# Mutating an antibody Fv against an Aquimonas DUF3293 domain-containing protein

Target sequence: MDDDLRKRFEPLYRATDYVVEDPRLQCRLRIDEPCERLSHWLRLQGYAAAAFITACNPRSEIRTDAENREAMARLRSAVEALGLPALRGLGRAQVGDHHEPSLLVPGLALEAAHALMRRFQQNAFVWFERAAGRARLEWVQPHPDQ

Starting Fv, numbered sequentially along each chain: VH: EVQLVESGGGLIQPGGSLRLSCAASGFTIDMYGISWVRQAPGKGLEWVSVINYNGKTYYADSVKGRFTISRDNSKNTLYLQMSSLRAEDTAVYYCARLAASDKNYWGQGTMVTVSS VL: DIQMTQSPFTLSASVGDRVTITCRASQSIDNMLNWYQQKPGKAPKLLIYAASSLASGVPSRFSGSESGTDFTLTISSLQPEDFATYYCQQLYNLPKTFGQGTKVEIK

This is the structural model for those sequences.
């Protein structure tokens, strides 16, 4: 992964709240912080992990609201093809008004999360393993075949 | 423990109707996409339909307009209403929770025979 | 719809043989492919998910790999319980299409 890319965007991603605002689960993630509510919910549902993902603003290049709505619809359809739930989420800047519609997807394998985010041209996503109990920033890796 | 148990199969004449059921236990059915997959005798697997956690439904072209997938969350049960049945609908019907993950579950199947 | 083309349709092998089964997708599906084993009268059993990840309880003689749109299931040393039919399935888009299957028979 390009070190210049990480240097440019990592501070932005760390200064973001990753908010789950679904009727079945309400919680907030921050990179490298614990989230007991998510750990507990995943355990009750029988999941080992979840990914907080978006299709908005590929490569962190701002798109229109209409473009982002269409992209999010395509992401929901892709998650549906995987047979996984897609809980409503929002990436919200800690300072300012910026926000991105997002999804929390429990039960996603790490390799499948990378594949989804490659498909939607994202730089990174937030990964949560119940065993670790904390969110981490995961940089999207190129496909191993490339 | 996750279990899926199909029922409602049987022998039916062409043009007939039949409703299959899939009772789920060990998880809440409205949290997942649950599919019907069928297999004609001596043939391969064919994906038929899914109802997703948000209630949206999708169908294979071969059954579109004739089959309806639904669920009753209070009974934790999935249904497949089949109508205008044809000989080529003869198959074992599985309900399945299919994912790109280790958590992939299948029922035992129920046999539907469409014969004049 | 994404079509999955399996080869061979039927494969004859002896216990101890290395067995290779291929599945070709009609478009890029990234790693969104499962492999299943099915024995007569039984439901399919997941072997491999995400193209190469081994499912829980599956013996290490099974492996999956990918190159472009070509996917491979390998059994490194065939055992008597491995005589079965094998299917690939893509999960990239709906409908979640299967390959036509590969039957592995005793030589």
């Amino acid at each position: 992964m390009d070190d210049d890319l990480r240097k440019r965007f990592e501070p932005l991603y760390r200064a973001t709240d990753y908010v789950v605002e679904d009727p079945r689960l309400q919680c907030r993630l921050r990179i490298d912080e614990p989230c007991e509510r998510l750990s507990h919910w995943l355990r009750l549902q029988g999941y080992a992990a979840a990914a907080f993902i978006t299709a908005c603003n590929p490569r962190s290049e701002i798109r229109t609201d209409a473009e982002n709505r269409e992209a999010m619809a395509r992401l929901r359809s892709a998650v549906e093809a995987l047979g996984l739930p897609a809980l409503r989420g929002l990436g919200r800047a800690q300072v300012g008004d910026h926000h991105e519609p997002s999804l929390l997807v429990p039960g996603l394998a790490l390799e499948a999360a990378h594949a989804l985010m490659r498909r939607f041209q994202q730089n990174a996503f937030v990964w949560f393993e119940r065993a670790a109990g904390r969110a981490r920033l995961e940089w999207v890796q190129p496909h191993p075949d490339q | 423990e996750v279990q899926l148990v199909e029922s409602g199969g049987g022998l039916i004449q062409p043009g007939g109707s039949l409703r299959l059921s899939c009772a789920a236990s060990g998880f809440t059915i409205d949290m997942y996409g649950i599919s019907w997959v069928r297999q004609a005798p001596g043939k391969g697997l064919e994906w038929v339909s899914v109802i997703n956690y948000n209630g949206k439904t999708y169908y294979a072209d071969s059954v579109k307009g004739r089959f309806t997938i639904s669920r009753d969350n209070s009974k934790n049960t999935l249904y497949l209403q089949m109508s205008s049945l044809r000989a080529e609908d003869t198959a074992v019907y599985y309900c399945a929770r299919l994912a790109a993950s280790d958590k992939n579950y299948w029922g035992q199947g129920t046999m539907v025979t469409v014969s004049s | 719809d994404i079509q999955m083309t399996q080869s061979p349709f039927t494969l004859s092998a002896s216990v101890g043989d290395r067995v290779t089964i291929t599945c070709r997708a009609s478009q890029s599906i990234d790693n969104m492919l499962n492999w299943y084993q099915q024995k007569p009268g039984k439901a399919p059993k997941l072997l491999i998910y995400a193209a190469s990840s081994l499912a829980s309880g599956v013996p290490s003689r099974f492996s999956g790999s990918e190159s472009g749109t070509d996917f491979t299931l390998t059994i490194s040393s065939l055992q008597p319980e491995d005589f079965a039919t094998y299917y690939c399935q893509q999960l990239y888009n709906l409908p979640k299409t299967f390959g036509q299957g590969t039957k592995v028979e005793i030589k």

All structures and binding effects described here are computed, and only experiments could confirm them.

## VH M31I + VL M32Y + VL Y92Q

This triple mutant ranked far worse than the starting design. Originally, VH M31 in CDR-H1 lay against target R24 and W41, and VL M32 in CDR-L1 nestled among target L82, A112, A115 and L116. VL Y92 in CDR-L3 rested against target R119 and hydrogen-bonded to it.

The mutant could not be placed reliably on the target, so its contacts were unknown. A rigid tyrosine may have fitted poorly where a flexible methionine had followed a nonpolar surface, but any of the three mutations could have been responsible.

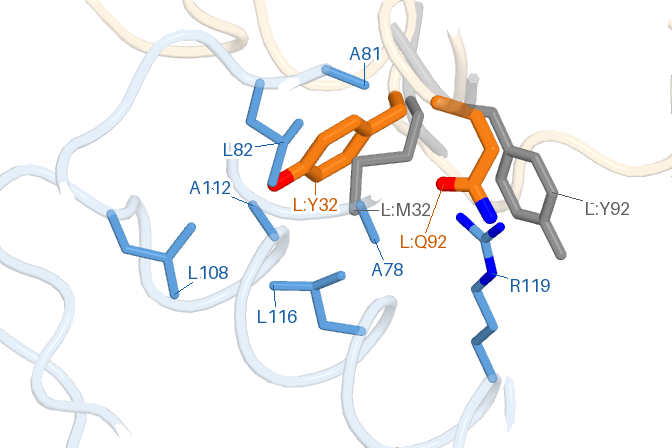
VL M32Y and Y92Q overlaid on the starting pose near target L82, A112, L116 and R119, with old side chains in gray, new ones in orange and target residues in blue. These views use one predicted model apiece and draw its polar contacts as dashes; some don't hold up in repeat predictions, and the text doesn't count them.

## VL N93E

The predicted affinity stayed about level with that of the starting design, which was retained. VL N93 in CDR-L3 had hydrogen-bonded to target R119, whereas the glutamate only brushed target A81. An acid near an arginine might seem to promise a salt bridge, but none appeared in the model. The original hydrogen bond also seemed dispensable.

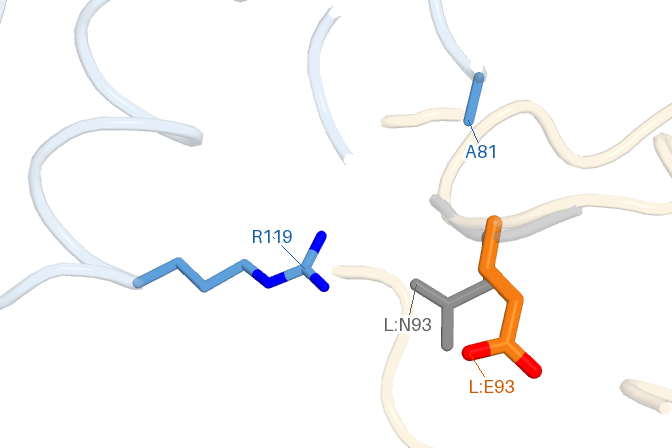
VL N93E with target A81 and R119.

## VH S101K

Lysine at this CDR-H3 position was expected to reduce affinity sharply. The serine had only grazed target G107, while the lysine lay more fully against it, and VH Y53 gained contact with target R24.

Those added contacts did not explain the loss. One possibility was that the charged amine gave up contact with water without finding an acidic partner. The starting design remained the best design so far.

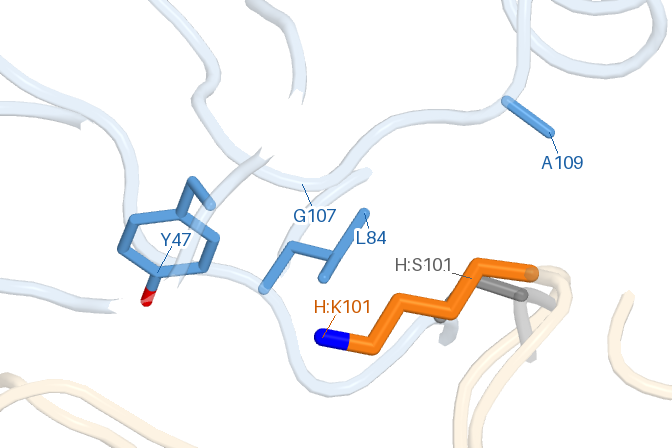
VH S101K near target Y47, L84, G107 and A109.

## VL D30R + N31L + L91M

Together, these mutations ranked far worse than the starting design and were dropped. In CDR-L1, VL D30 had touched target A115 and formed a salt bridge with target R118, while VL N31 had hydrogen-bonded to the backbone of target E111. VL L91 in CDR-L3 had leaned on target L82.

No dependable pose emerged for the mutant. Arginine would have brought a positive charge toward target R118 and R119, and a leucine side chain cannot form asparagine's hydrogen bonds. Both were plausible costs, though neither was tested alone.

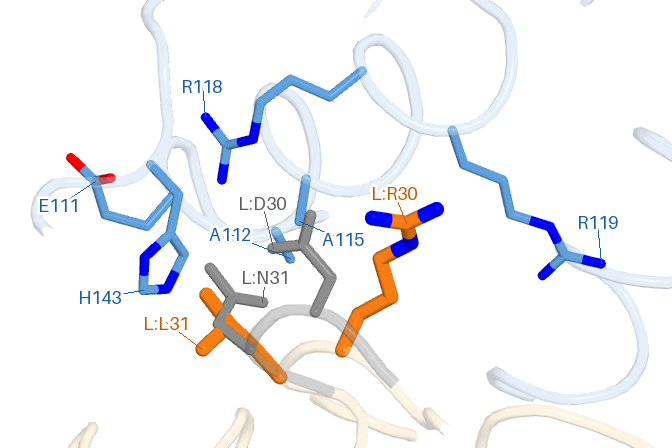
VL D30R and N31L near target E111, A112, A115, R118 and R119.

## VL L94F

This single mutation was expected to enhance affinity greatly, and the mutant became the best design so far. VL L94 in CDR-L3 had contacted only target A81, but the phenylalanine spanned both E80 and A81. A broad ring can cover an alanine methyl group and the nonpolar stem of a neighboring glutamate, which probably suited this stretch of helix.

Contacts shifted elsewhere too. VH Y32 took over from VH Y53 against target P85, VH A99 met target G83, and VH K103 hydrogen-bonded to the backbone of target G46. VL D30 lost its salt bridge with target R118, and VL M32 lost contact with target A115. Some of the benefit may therefore have come from the whole Fv settling differently.

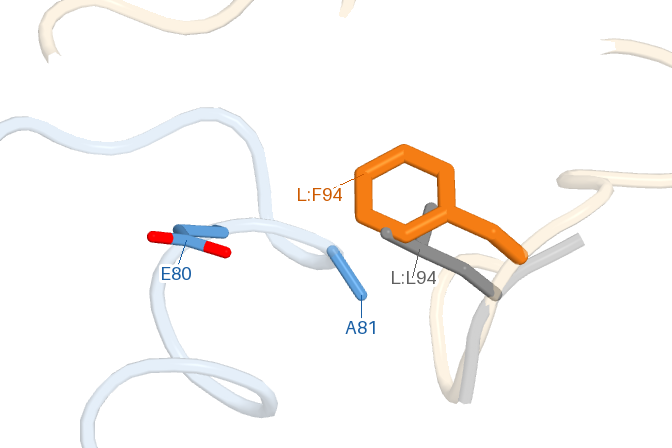
VL L94F beside target E80 and A81.

## VH Y32F + N52Y + Y58F

Compared with the VL L94F design, this mutant ranked far worse and was set aside. VH Y32 in CDR-H1 had hydrogen-bonded to target Y47 and lain against target P85; phenylalanine touched both but lacked the hydrogen bond. In CDR-H2, tyrosine at VH 52 kept the asparagine's contact with target E80 and added a hydrogen bond to its backbone. VH Y58 had skimmed target S77 and E80, whereas F58 made no lasting contact.

VH M31 also reached target Q45, and VH K56 reached target E80. The lost hydroxyl groups or the extra bulk at VH 52 may have outweighed these gains, but their effects could not be separated.

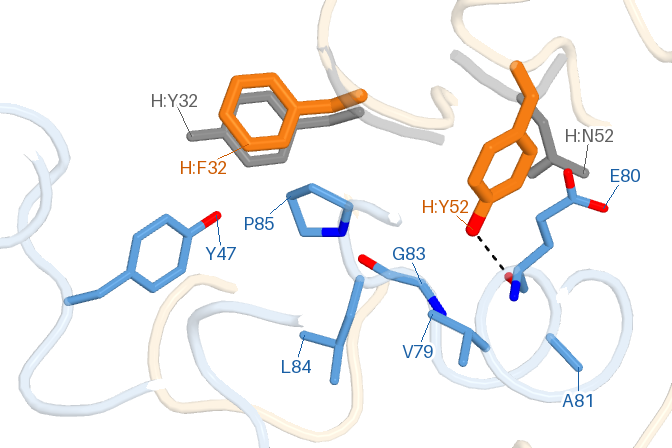
VH Y32F and N52Y near target Y47, E80, G83 and P85.

## VL S52A + S53N + L91M

This combination ranked better than the VL L94F design, and all three mutations were carried forward. In CDR-L2, neither serine nor alanine at VL 52 held a steady contact with the target. VL S53 had lightly touched target A109, and the longer asparagine also brushed target E111. Methionine at VL 91 in CDR-L3 sat against target L82, as leucine had.

These small differences offered no clear explanation for the gain. L91M had also been part of an earlier mutant that ranked far worse, a reminder that a combination's outcome need not apply to each member.

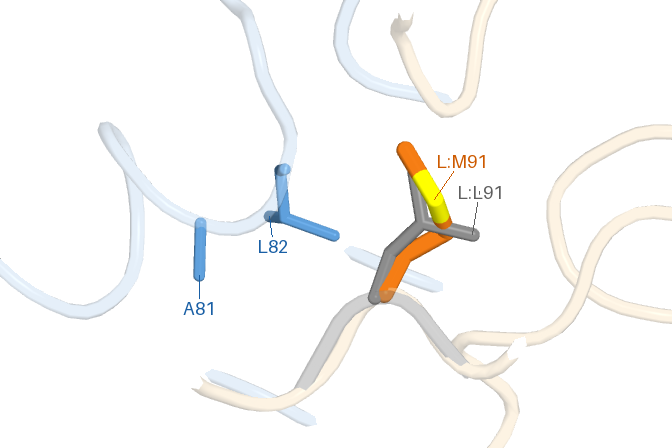
VL L91M beside target A81 and L82.

## VH G33A + VH N52A + VL A52S

These mutations left the ranking essentially unchanged and were not kept. The new methyl group at VH 33 in CDR-H1 met target G83, where glycine had made no steady contact. VH A52 sat closer against target E80 than the asparagine had, and VL 52 stayed clear of the target as serine.

Elsewhere, VH D30 gained a salt bridge with target R24, VH M31 touched target W41, and VH Y32 hydrogen-bonded to the backbone of target Q45. Meanwhile, VH K103 lost its hydrogen bond to that backbone and its contacts with target G46 and Y47. The gains and losses may have canceled out.

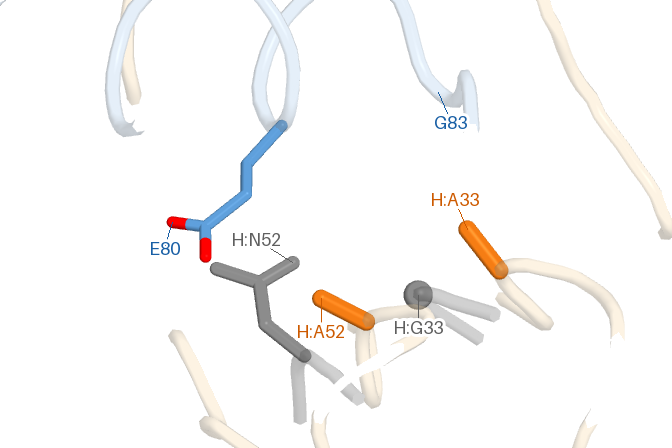
VH G33A and N52A with target E80 and G83.

## VH N54S

Serine at this CDR-H2 position ranked about the same as the best design so far, so asparagine stayed. Both side chains hydrogen-bonded to target E80. A hydroxyl and an amide can each donate a hydrogen bond to a carboxylate, which probably made them interchangeable here.

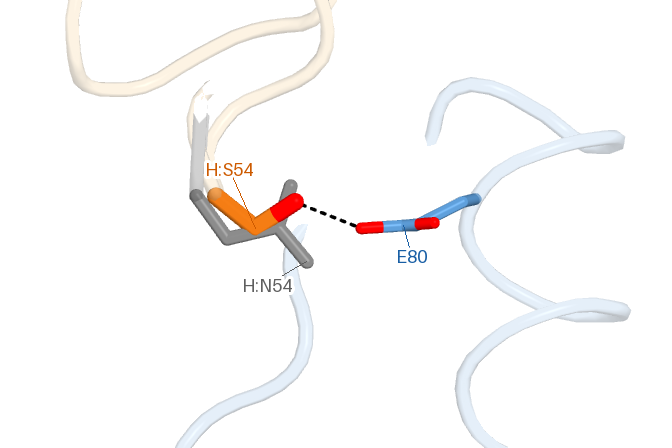
VH N54S beside target E80.

## VL M91L

Restoring leucine made no appreciable difference to the predicted affinity, and methionine was retained. Either residue supplied a nonpolar surface for target L82. This reversal suggested that L91M had contributed little to the earlier gain. VL S53N, which sat within reach of the target, was a plausible source, but it was never isolated.

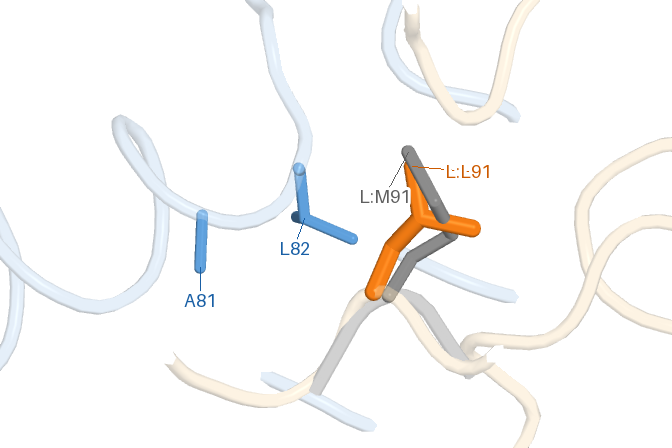
VL M91L next to target A81 and L82.

## VH S101H

The histidine mutant ranked alongside the best design so far without replacing it. VH S101 had made only glancing contact with target L84 and G107, whereas the ring settled against target Y47 and G107.

The position evidently had room for a larger residue, although filling it brought no predicted benefit. Histidine is mostly uncharged at neutral pH, so the earlier penalty for lysine may have reflected charge or reach, with the caveat that lysine was tested in a different background.

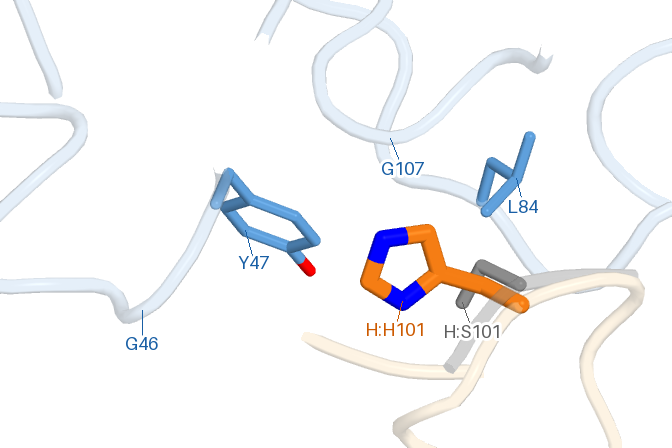
VH S101H near target G46, Y47, L84 and G107.

## VH A99P

Proline in CDR-H3 was expected to reduce affinity, and alanine was kept. VH A99 had rested on target G83, while the proline met target L84 instead. VH K103 lost its hydrogen bond to the backbone of target Q45, along with its contacts to target G46 and Y47. VH M31, Y32 and Y53 gained contacts with target W41, Y47 and P85, respectively.

Proline restricts the backbone and removes its amide hydrogen, so it may have reshaped the loop unfavorably. The VH K103 contacts alone were an incomplete explanation, since an earlier mutant had lost them without a net penalty.

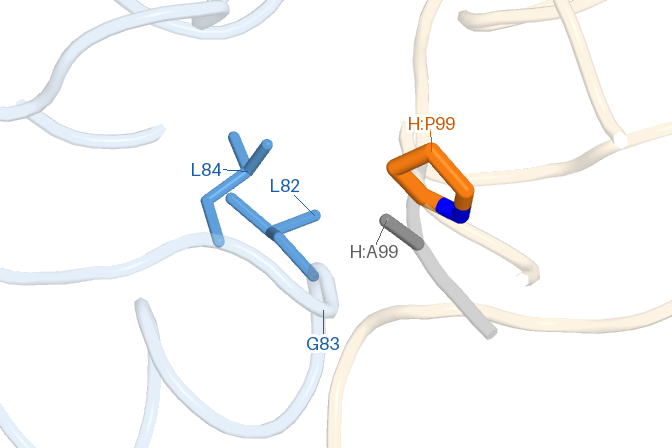
VH A99P near target L82, G83 and L84.

## VH Y32S + VH L98H + VL D30W

This mutant ranked worse than the best design so far and was discarded. Serine at VH 32 still touched target P85, and histidine at VH 98 in CDR-H3 grazed target L82 and G83 much as leucine had. VL D30 had contacted target A115 and, in this background, formed a salt bridge with target R119. Tryptophan instead lay against target R118 and R119, without that charge pairing.

VH M31 gained contact with target W41, and VH Y53 met target A86 and hydrogen-bonded to its backbone. Losing the salt bridge was one plausible cost, though the missing ring at VH 32 or the more polar VH 98 could also have mattered.

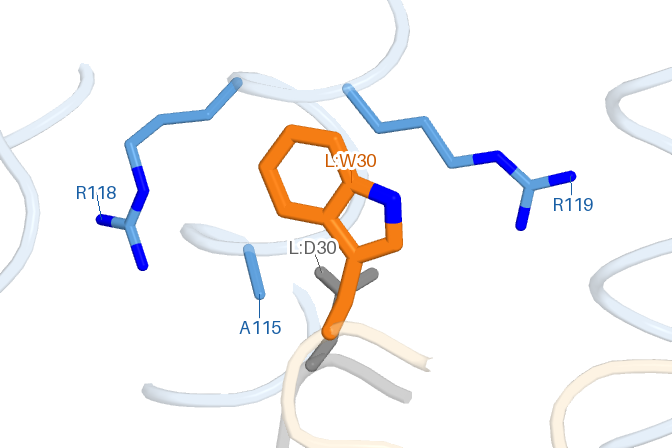
VL D30W with target A115, R118 and R119.

## VL N93M

No meaningful change in affinity was predicted, and asparagine remained. In this background VL N93 only skimmed target A81, and methionine did the same. With amide, acidic and nonpolar side chains all ranking similarly, this position appeared peripheral to the interface.

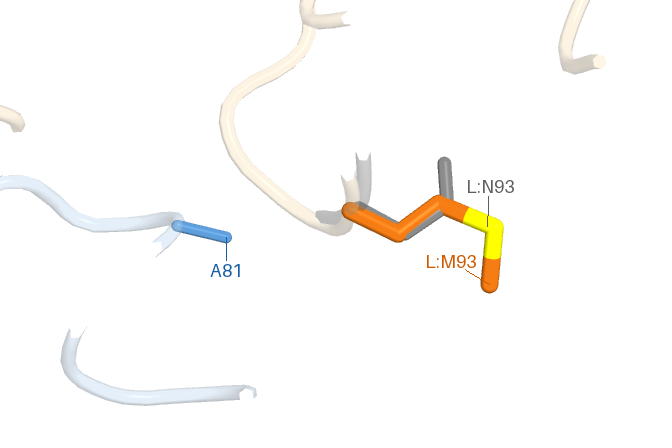
VL N93M near target A81.

## VL Y92F

Removing the tyrosine hydroxyl left the mutant ranked about level with the best design so far, and it was not adopted. Both rings lay against target R119, and the hydrogen bonds seen at this position in the starting design were already absent. Aromatic rings pair well with arginine's flat, charged group, so the ring probably mattered more than its hydroxyl.

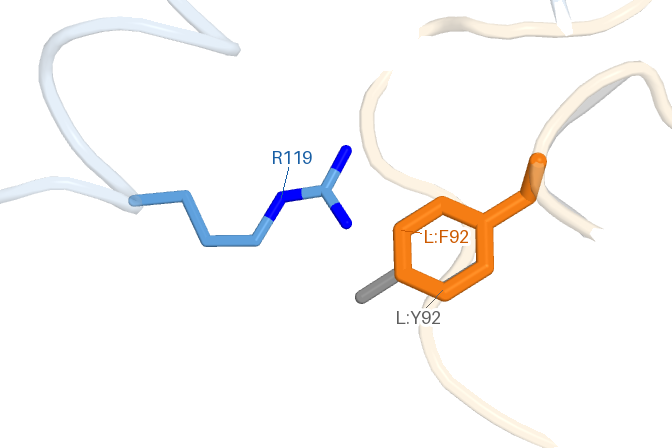
VL Y92F beside target R119.

## What this target wants from a binder

The best design overall carried VL S52A + S53N + L91M + L94F, with VH unchanged. It ranked far better than the starting design, and its interface was modelled with confidence.

Final sequence: VH: EVQLVESGGGLIQPGGSLRLSCAASGFTIDMYGISWVRQAPGKGLEWVSVINYNGKTYYADSVKGRFTISRDNSKNTLYLQMSSLRAEDTAVYYCARLAASDKNYWGQGTMVTVSS VL: DIQMTQSPFTLSASVGDRVTITCRASQSIDNMLNWYQQKPGKAPKLLIYAAANLASGVPSRFSGSESGTDFTLTISSLQPEDFATYYCQQMYNFPKTFGQGTKVEIK

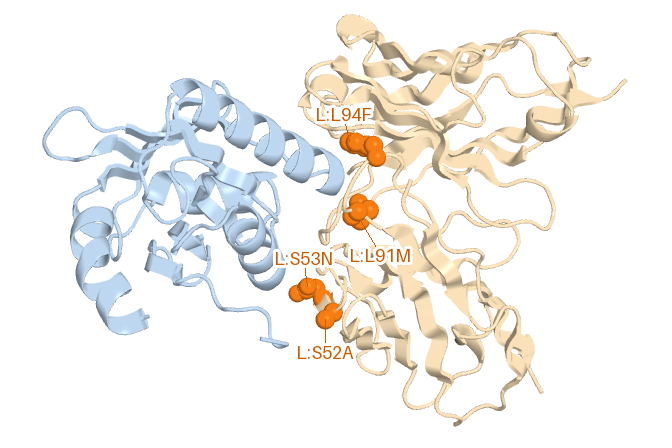
The final complex, with the target in pale blue, the Fv in pale orange and side chains that differ from the start as orange spheres.

The predictions favored nonpolar coverage of target E80, A81 and L82. Phenylalanine at VL 94 gave the clearest gain, while VL M32 and either methionine or leucine at VL 91 covered target L82. VH A99 and A100 lay close to target G83 and L82, and both VH A100 and VL K96 hydrogen-bonded to the backbone of this segment.

Around that center, the favored designs had a small hydrogen-bond donor at VH 54 for target E80, plus an aromatic ring at VL 92 and an acid at VL 30 for target R119. VH Y53, VH K103 and VL N31 added hydrogen bonds to target R76, Q45 and E111, respectively, though their importance was not tested individually. VL 93 tolerated varied chemistry.

The predictions argued against lysine at VH 101 and proline at VH 99. Replacing VL D30 or VH Y32, or putting tyrosine at VL 32 or VH 52, also warranted caution, although that evidence came only from combined mutations. Extra contact alone was a poor guide to higher predicted affinity.